How does a binder grip a helix whose small greasy patch lies among hydroxyl groups and charges? It must cover the hydrocarbon without stranding polar groups that were well served by water. Our target, a DUF3037 domain-containing protein from Sphaerotilaceae, poses that problem to a nanobody. Structures and outcomes alike are computed here, with every effect on binding judged from predicted complexes rather than measured.

The target: MTQLACRYALVRFMPHSDTEEFVNIGIVVACPQTGFFGFRLEARKHKRITDFFVGLSPETYTSAVLVMASELHRVKEQLDHRTGEDVATRTRSTFDNVTHAREAMVKFSKARVILADSPEVELERLFSHYVDQTPDAVT

The starting nanobody: QVQLQESGGGLVQAGGSLRLSCKASGITLSKYINTWYRQAPGKERELVALIKKKGHTHTVDSVKGRFTISRDNVQNTVYLEMNNLKPEDTAVYYCNALDLPKEESYWGQGTQVTVSS

The two are predicted to dock like this:
């Protein structure tokens, strides 16, 4: 079974840049070899975030995350309609551009590389591992 | 057929005001996240303001206090009220309607806003 070399970054909510405290709220994954670009954000369950950041309104969090979700969707849509470049180059540049450092409450980790059989499945595994830290249900 | 049609752009002096409209047909805007974007020449399109399905709004820091997004559900129209306009607000402004779970979005064709010094 051939594994894909994928890049991923954690999506971090850091409302106070001076303290550098953050909570992981999502994952972005790109696989240049196939042109996959995907993301998942915690847009609905804000309690873990507001418990960690005492005094933060849920509205502040949900607005910040929906802005990022809208941007990630726009970027994915653009990538899906681009032509004239090879798929690996445009996928890699799209990931690098969207995940570079920024001055906003929603930030990204440094890019990381992972081998995956399926980028879609790996996105969900990374989200479960880094964002949704509820203990796994017994099967 | 889904269409979003922006209007209300034009030329205005710095410090002036404009009101942009985005009228939709073929969809009900209140079932979508509605967003105004702008794109200046040579720059990437950037988010300016967002209104959620339930009507809560967000504006980016660079325009906070100057721009206000709103929606009229009876007329199926989203507005961007722009006050105290600056030359750096010069751009083509686009409205967008997004259903994030379905990964479906619709764009208008844009309306030009030009702010002279």
């Amino acid at each position: 079974m051939t594994q894909l070399a994928c890049r991923y970054a954690l999506v971090r909510f850091m409302p106070h840049s001076d303290t550098e405290e953050f909570v992981n709220i999502g994952i972005v994954v790109a696989c240049p070899q196939t042109g996959f670009f995907g993301f998942r954000l915690e847009a609905r369950k804000h309690k873990r975030i507001t418990d960690f950041f005492v005094g933060l309104s849920p509205e502040t969090y949900t607005s910040a995350v929906l802005v990022m979700a809208s941007e990630l969707h726009r970027v994915k849509e653009q990538l899906d309609h681009r032509t004239g470049e090879d798929v690996a180059t445009r996928t890699r540049s799209t990931f690098d551009n969207v995940t570079h450092a920024r001055e906003a409450m929603v930030k990204f980790s440094k890019a990381r590389v992972i081998l995956a059989d399926s980028p879609e499945v790996e996105l969900e595994r990374l989200f479960s591992h880094y964002v949704d830290q509820t203990p796994d249900a017994v099967t | 057929q889904v269409q979003l049609q922006e209007s209300g752009g034009g030329l205005v002096q710095a410090g002036g005001s404009l009101r942009l409209s985005c009228k939709a047909s073929g969809i009900t805007l209140s079932k979508y996240i509605n967003t105004w974007y702008r794109q200046a020449p040579g720059k990437e399109r950037e988010l300016v303001a967002l209104i959620k399905k339930k009507g809560h709004t967000h504006t980016v820091d660079s325009v906070k206090g100057r721009f206000t997004i709103s929606r009229d559900n009876v007329q199926n129209t989203v507005y961007l009220e722009m006050n105290n306009l600056k030359p750096e607000d010069t751009a083509v402004y686009y409205c967008n309607a997004l259903d994030l779970p379905k990964e479906e979005s619709y764009w208008g064709q844009g309306t030009q806003v030009t702010v002279s010094s």

Nanobody numbering is sequential, not an antibody scheme. The target helix runs from Glu59, Thr62 and Ser63, through hydrophobic Leu66, Val67 and Ala69, to Ser70, His73, Arg74, Lys76 and Glu77. Each step changes the binder and is compared with the best design so far, the incumbent.

Problem: Is histidine 56 to tyrosine, with threonine 57 to histidine, a gain or a loss for binding?

Solution: Seemingly a large loss, as predicted. In CDR2, Tyr56 keeps histidine's contact with target Glu59 and reaches Ser63, which Thr57 grazes and His57 leaves. Binder Lys52 loses its hydrogen bond to that serine, so the larger rings may disturb the local polar fit.

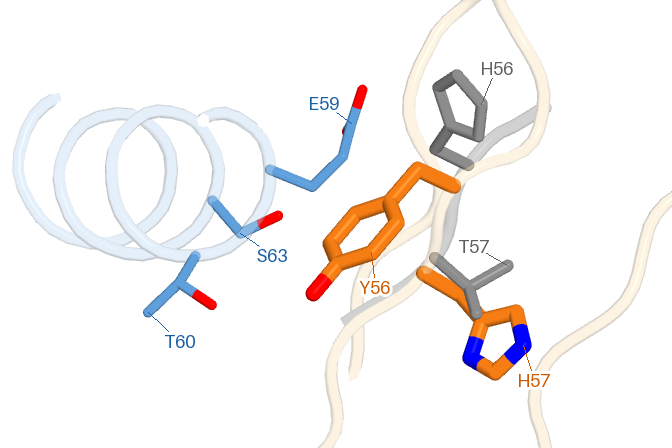
Histidine 56 to tyrosine and threonine 57 to histidine near target Glu59 and Ser63, with old side chains gray, new ones orange and target residues blue. Only one of the repeated predictions is pictured each time, with dashes for its possible hydrogen bonds; the text follows the consensus of the predictions, so the two can differ.

Problem: Rate leucine 100 to isoleucine, with serine 105 to threonine, as positive, negative or null for affinity.

Solution: Strongly negative, the prediction says. In the incumbent's CDR3, Leu100 rests on target Ala69 and Ser105 hydrogen-bonds to target Glu77. The variant cannot be placed reliably. Both replacements branch beside the backbone, which may crowd the loop.

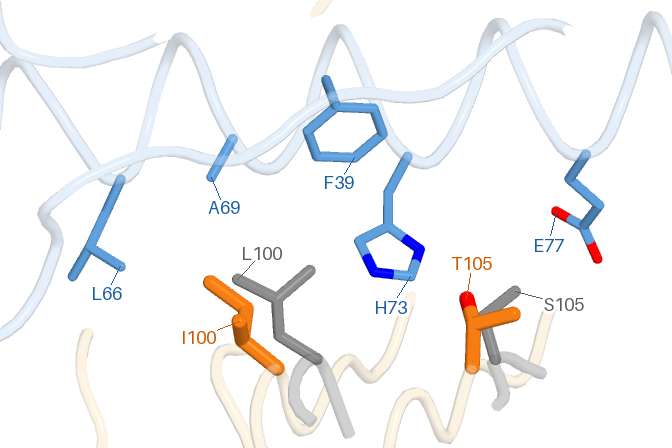
Leucine 100 to isoleucine and serine 105 to threonine, with target Ala69, His73 and Glu77.

Problem: What is your verdict on isoleucine 33 to leucine with serine 105 to asparagine: help, hindrance or neither?

Solution: A major predicted hindrance. Ile33, in CDR1, lies against target Leu66. Asparagine could in principle replace serine's bond to target Glu77, but with a different reach. No dependable complex emerges to show which change matters.

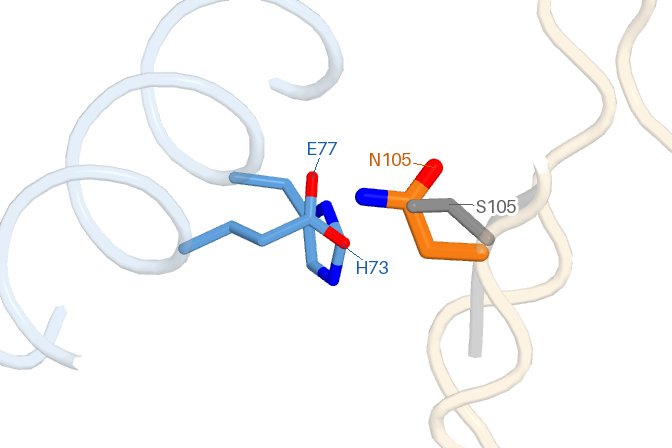
Serine 105 to asparagine, laid onto the earlier design's pose, near target His73 and Glu77.

Problem: Imagine the incumbent altered only by threonine 35 to glutamine and leucine 98 to valine. How would affinity compare?

Solution: Much lower predicted affinity. Thr35 skims target Ser70, while Leu98 covers Ser70 and His73. The new arrangement is uncertain, but glutamine may need too much room and valine may fall short.

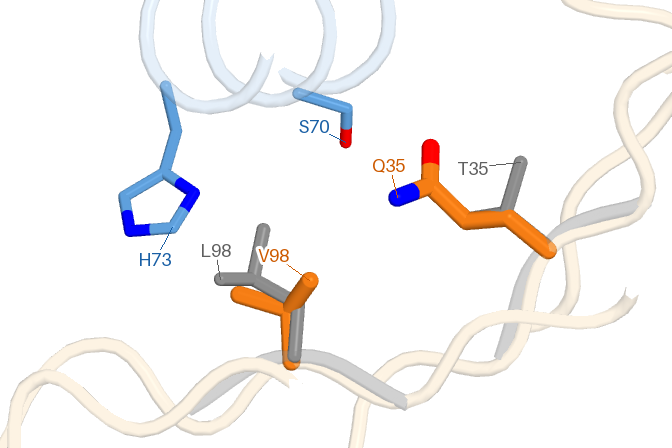
Threonine 35 to glutamine and leucine 98 to valine, laid onto the earlier pose, near target Ser70 and His73.

Problem: Is histidine 56 to arginine, with histidine 58 to leucine, a downgrade?

Solution: Yes, a steep predicted downgrade. The histidines lie against target Glu59 and Val67 respectively. Arginine beside an acid and leucine beside a valine sound sensible, yet the binder finds no convincing position. Matching chemistry may not make up for altered shape.

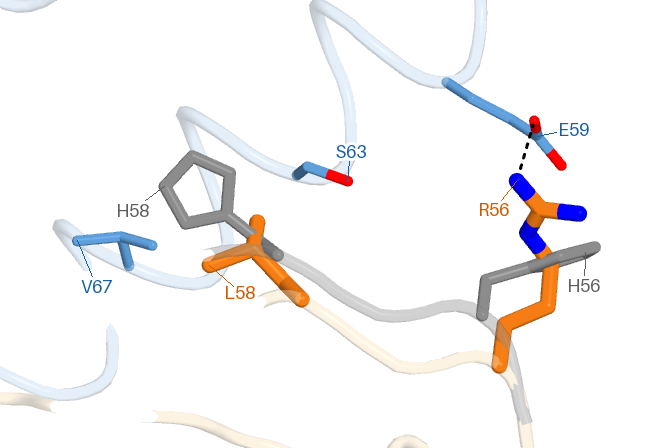
Histidine 56 to arginine and histidine 58 to leucine, with target Glu59, Ser63 and Val67.

Problem: With proline 101 to glutamate and glutamate 104 to arginine, does the binder hold on less or more avidly?

Solution: More avidly, in the model. Pro101 has no lasting target contact, whereas Glu101 forms a salt bridge with Arg44, on a target loop. Position 104 only brushes target His73 before and after. The new charge pair is a plausible cause, though neither change is tested alone. Both are carried forward in the new incumbent.

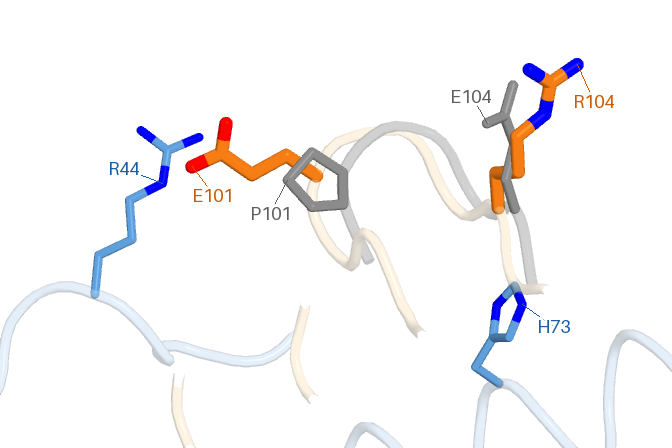
Proline 101 to glutamate and glutamate 104 to arginine, with target Arg44 and His73.

Problem: Would you call lysine 52 to tyrosine, with glutamate 101 to tyrosine, a gain or a loss?

Solution: Seemingly a wash for predicted binding, so the incumbent stays. Lys52 bonds to target Glu59, Thr62 and Ser63 and touches Leu66; Tyr52 keeps only the Leu66 contact. Tyr101 leans on target Arg44 without a salt bridge, and binder His56 gains contact with target Thr62. Added packing may offset the lost polar bonds.

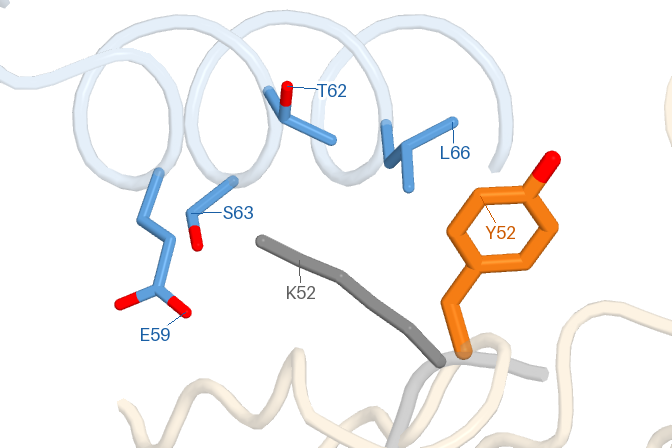
Lysine 52 to tyrosine, with target Glu59, Thr62, Ser63 and Leu66.

Problem: Is isoleucine 33 to valine, with serine 105 to glycine, positive, negative or null?

Solution: Sharply negative for modelled affinity. Val33 still meets target Leu66, but Gly105 has no hydroxyl to offer target Glu77. That missing bond, and perhaps a floppier loop, are the likelier causes.

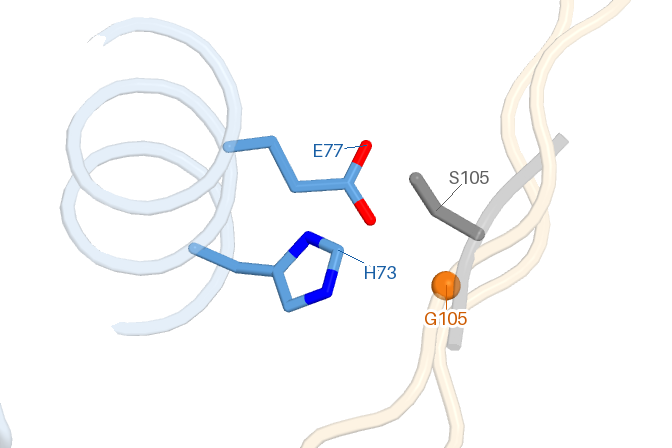
Serine 105 to glycine, with target His73 and Glu77.

Problem: Does isoleucine 33 to valine, with lysine 52 to serine, help or hinder?

Solution: Neither, really, by prediction, and the incumbent stands. Both smaller residues merely graze target Leu66, lysine's polar bonds vanish, and binder Leu100 slips off target Ala69. The contacts do not explain why this costs so little. Valine's tolerability here does cast more suspicion on Gly105 in the previous step.

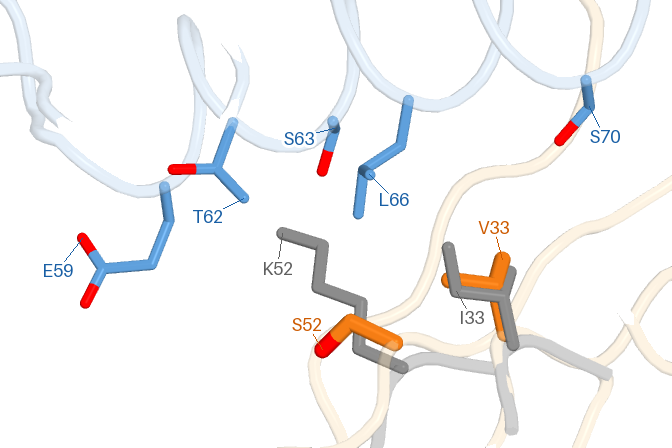
Isoleucine 33 to valine and lysine 52 to serine, with target Glu59, Ser63, Leu66 and Ser70.

Problem: Suppose we make isoleucine 33 to phenylalanine and glutamate 101 to lysine. Where does affinity go?

Solution: Far lower, as computed. Phe33 keeps the contact with target Leu66, while Lys101 gives up the bridge to target Arg44 and finds no steady partner. Since tyrosine is tolerated there, like-charge repulsion is a better guess than the lost bridge alone. The bulky Phe33 may also contribute.

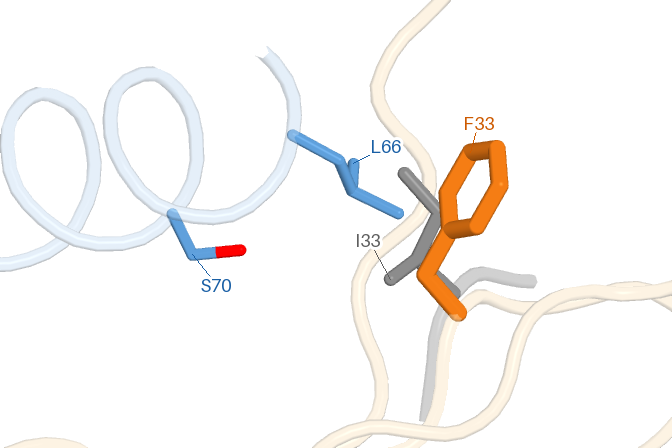
Isoleucine 33 to phenylalanine, with target Leu66 and Ser70.

Problem: Should leucine 50 to tyrosine, with serine 105 to threonine, count as a downgrade?

Solution: Yes, a severe one in the prediction, with no trustworthy binding geometry. Leu50 nestles against target Leu66 and Val67, where a long phenol may not fit. Threonine again replaces the serine bonded to target Glu77, so either change could be responsible.

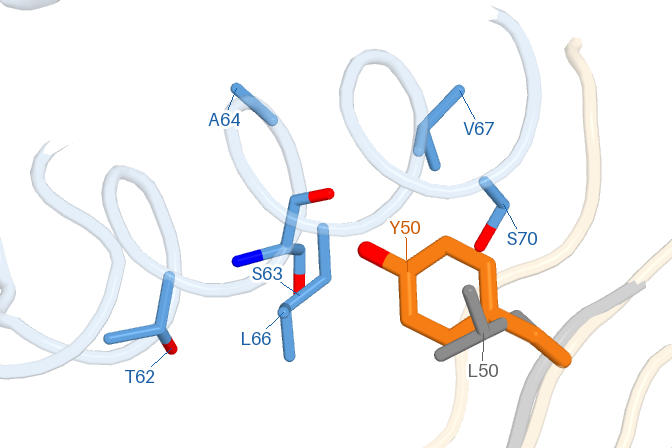
Leucine 50 to tyrosine, laid onto the earlier pose, near target Leu66, Val67 and Ser70.

Problem: Does isoleucine 33 to threonine, with leucine 98 to asparagine, bind less or more avidly?

Solution: Far less avidly, the model suggests, and its placement is unresolved. The original side chains shelter target Leu66, Ser70 and His73. Polar replacements probably cover them less well and cost more to strip of water.

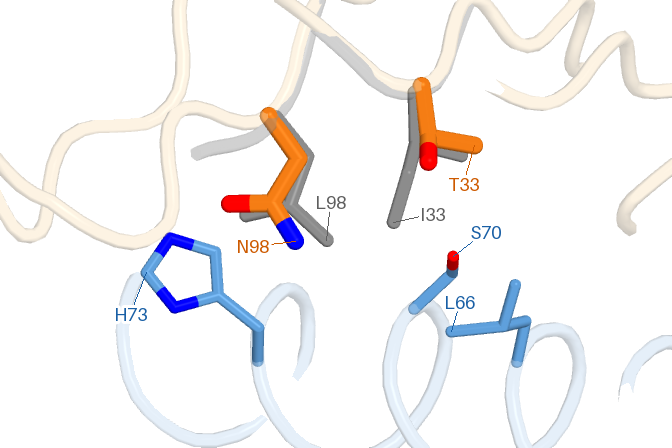
Isoleucine 33 to threonine and leucine 98 to asparagine, laid onto the earlier pose, near target Leu66, Ser70 and His73.

Problem: Gain or loss: threonine 35 to tryptophan with glutamate 101 to glutamine?

Solution: A heavy predicted loss, leaving no credible docking. Glutamine cannot form a salt bridge with target Arg44, but neither can the tolerated tyrosine. Suspicion therefore leans toward tryptophan, which may overfill the space beside target Ser70.

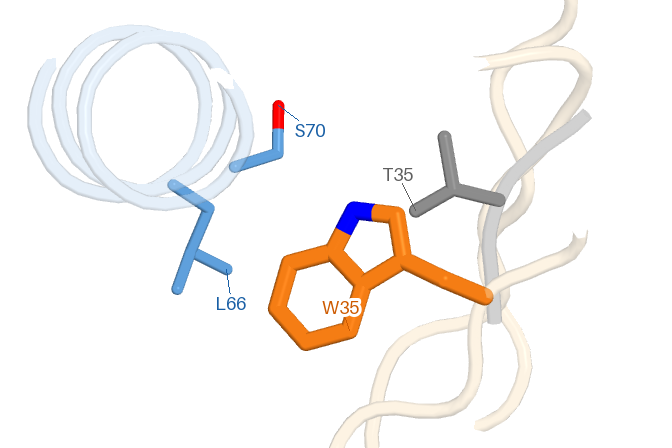
Threonine 35 to tryptophan, with target Leu66 and Ser70.

Problem: How do you rate lysine 52 to arginine with leucine 98 to glutamate?

Solution: Very negative for expected affinity, with no settled orientation. Arginine preserves the positive charge near target Glu59, though with a broader tip. Glutamate puts a charge where leucine covers target Ser70 and His73. Position 52 has accepted quite different residues, so burying that acid seems the greater liability.

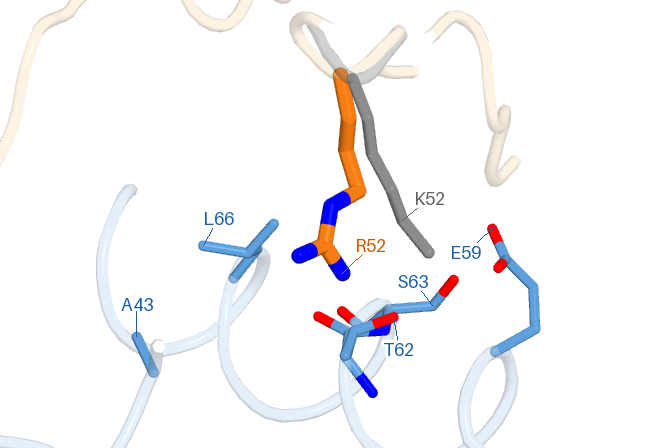
Lysine 52 to arginine, laid onto the earlier pose, near target Glu59, Thr62, Ser63 and Leu66.

Problem: Your verdict, please, on isoleucine 33 to leucine with lysine 52 to serine?

Solution: A predicted help, and both changes enter the new incumbent. Leu33 sits against target Leu66, while Ser52 abandons lysine's polar bonds. Binder His56 now touches target Thr62 and hydrogen-bonds to Ser63, and binder Tyr37 gains a bond to target Ser70. Binder Leu98 and Leu100 ease off target Ser70 and Ala69.

The earlier Val33 and Ser52 variant differs only at position 33, so leucine is preferred to valine in this setting, probably for its longer reach. Serine's own contribution is not isolated.

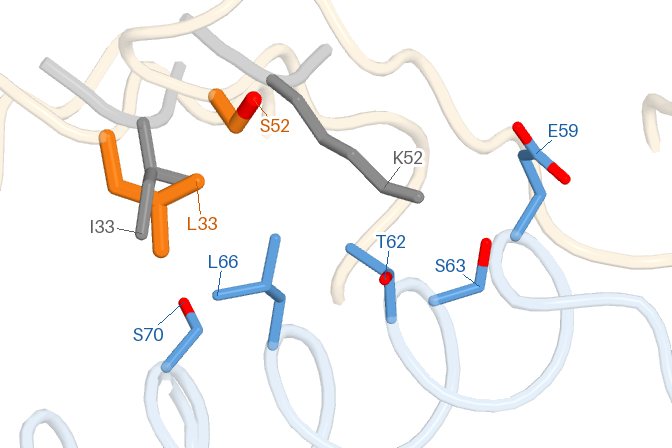
Isoleucine 33 to leucine and lysine 52 to serine, with target Thr62, Ser63, Leu66 and Ser70.

Problem: Picture the incumbent with leucine 50 to arginine and serine 105 to glutamine. How does affinity compare?

Solution: It is predicted to be much lower, and the complex is poorly defined. Arginine brings charge to the greasy target Leu66 and Val67, while glutamine may overshoot serine's bond to target Glu77. Either could be costly.

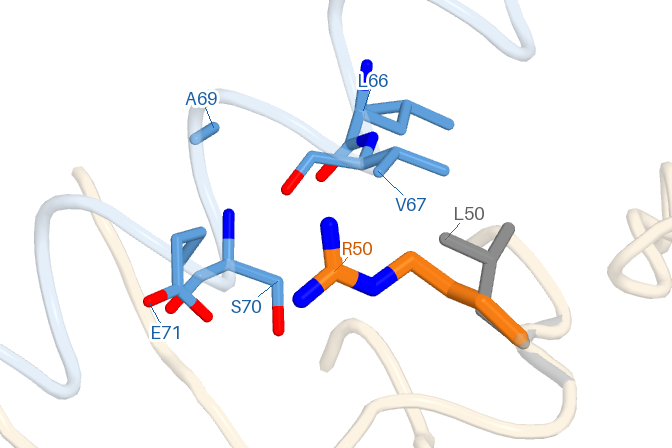
Leucine 50 to arginine, laid onto the earlier pose, near target Leu66, Val67 and Ser70.

Problem: Is lysine 53 to aspartate, with histidine 58 to tyrosine, a downgrade?

Solution: No, essentially a lateral move in predicted binding, and it is not kept. Position 53 has no regular target contact with either charge. Tyr58 loses histidine's hydrogen bond to target Ser63 but still lies across Ser63 and Val67, so the ring's packing may matter more.

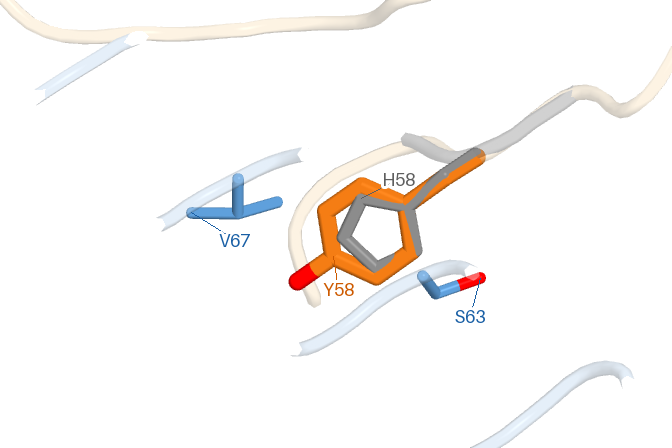
Histidine 58 to tyrosine, with target Ser63 and Val67.

Problem: Does leucine 100 to isoleucine, with glutamate 103 to glutamine, bind less or more avidly?

Solution: About equally avidly, as modelled, so the incumbent remains. Position 100 touches the target only lightly either way. Gln103 trades glutamate's contacts with target His73 for packing and a hydrogen bond to the backbone of target Phe39, while binder Ser105 picks up a bond to His73. These exchanges seem to balance. Tolerance of Ile100 also points toward Thr105 as the trouble in the second step, though the background differs.

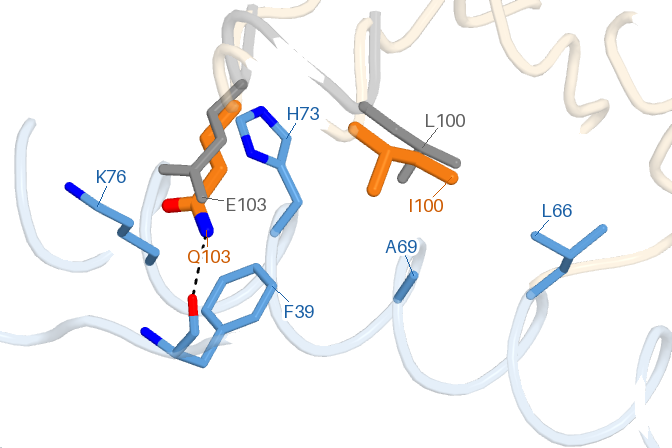
Leucine 100 to isoleucine and glutamate 103 to glutamine, with target Phe39, Leu66 and His73.

The best design overall carries Leu33, Ser52, Glu101 and Arg104. Its interface is confidently modelled, and its predicted binding is far better than the starting nanobody's.

Its sequence: QVQLQESGGGLVQAGGSLRLSCKASGITLSKYLNTWYRQAPGKERELVALISKKGHTHTVDSVKGRFTISRDNVQNTVYLEMNNLKPEDTAVYYCNALDLEKERSYWGQGTQVTVSS

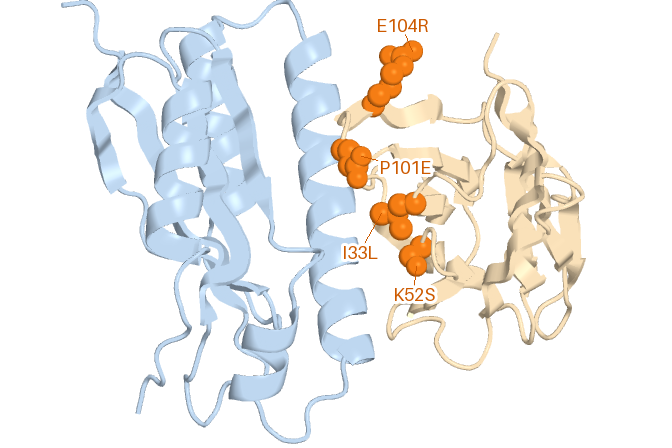
The final complex, with the target pale blue, the binder pale orange and side chains that differ from the start as orange spheres.

What, then, does this target want? The predictions favor medium-sized aliphatic side chains over its Leu66 and Val67, supplied by binder Leu33, Leu47 and Leu50, with binder Leu98 against its His73. Around that core they favor well-placed polar partners: binder His56 and His58 at target Ser63, binder Tyr37 at Ser70, and binder Ser105 and Trp107 at Glu77. Binder Tyr37 and Trp107, both framework residues, also lie against target Arg74, though neither is varied here. Glutamate at binder position 101 suits target Arg44, but tyrosine can stand in, and position 52 needs no charge.

The predictions disfavor bulk at binder position 35, large or charged residues at 50, shorter or polar ones at 98, and a positive charge facing target Arg44. Every variant that replaces binder His56 or Ser105 also fares much worse. Because the changes come in pairs, these warnings remain inferences, with the case for keeping Ser105 the best supported.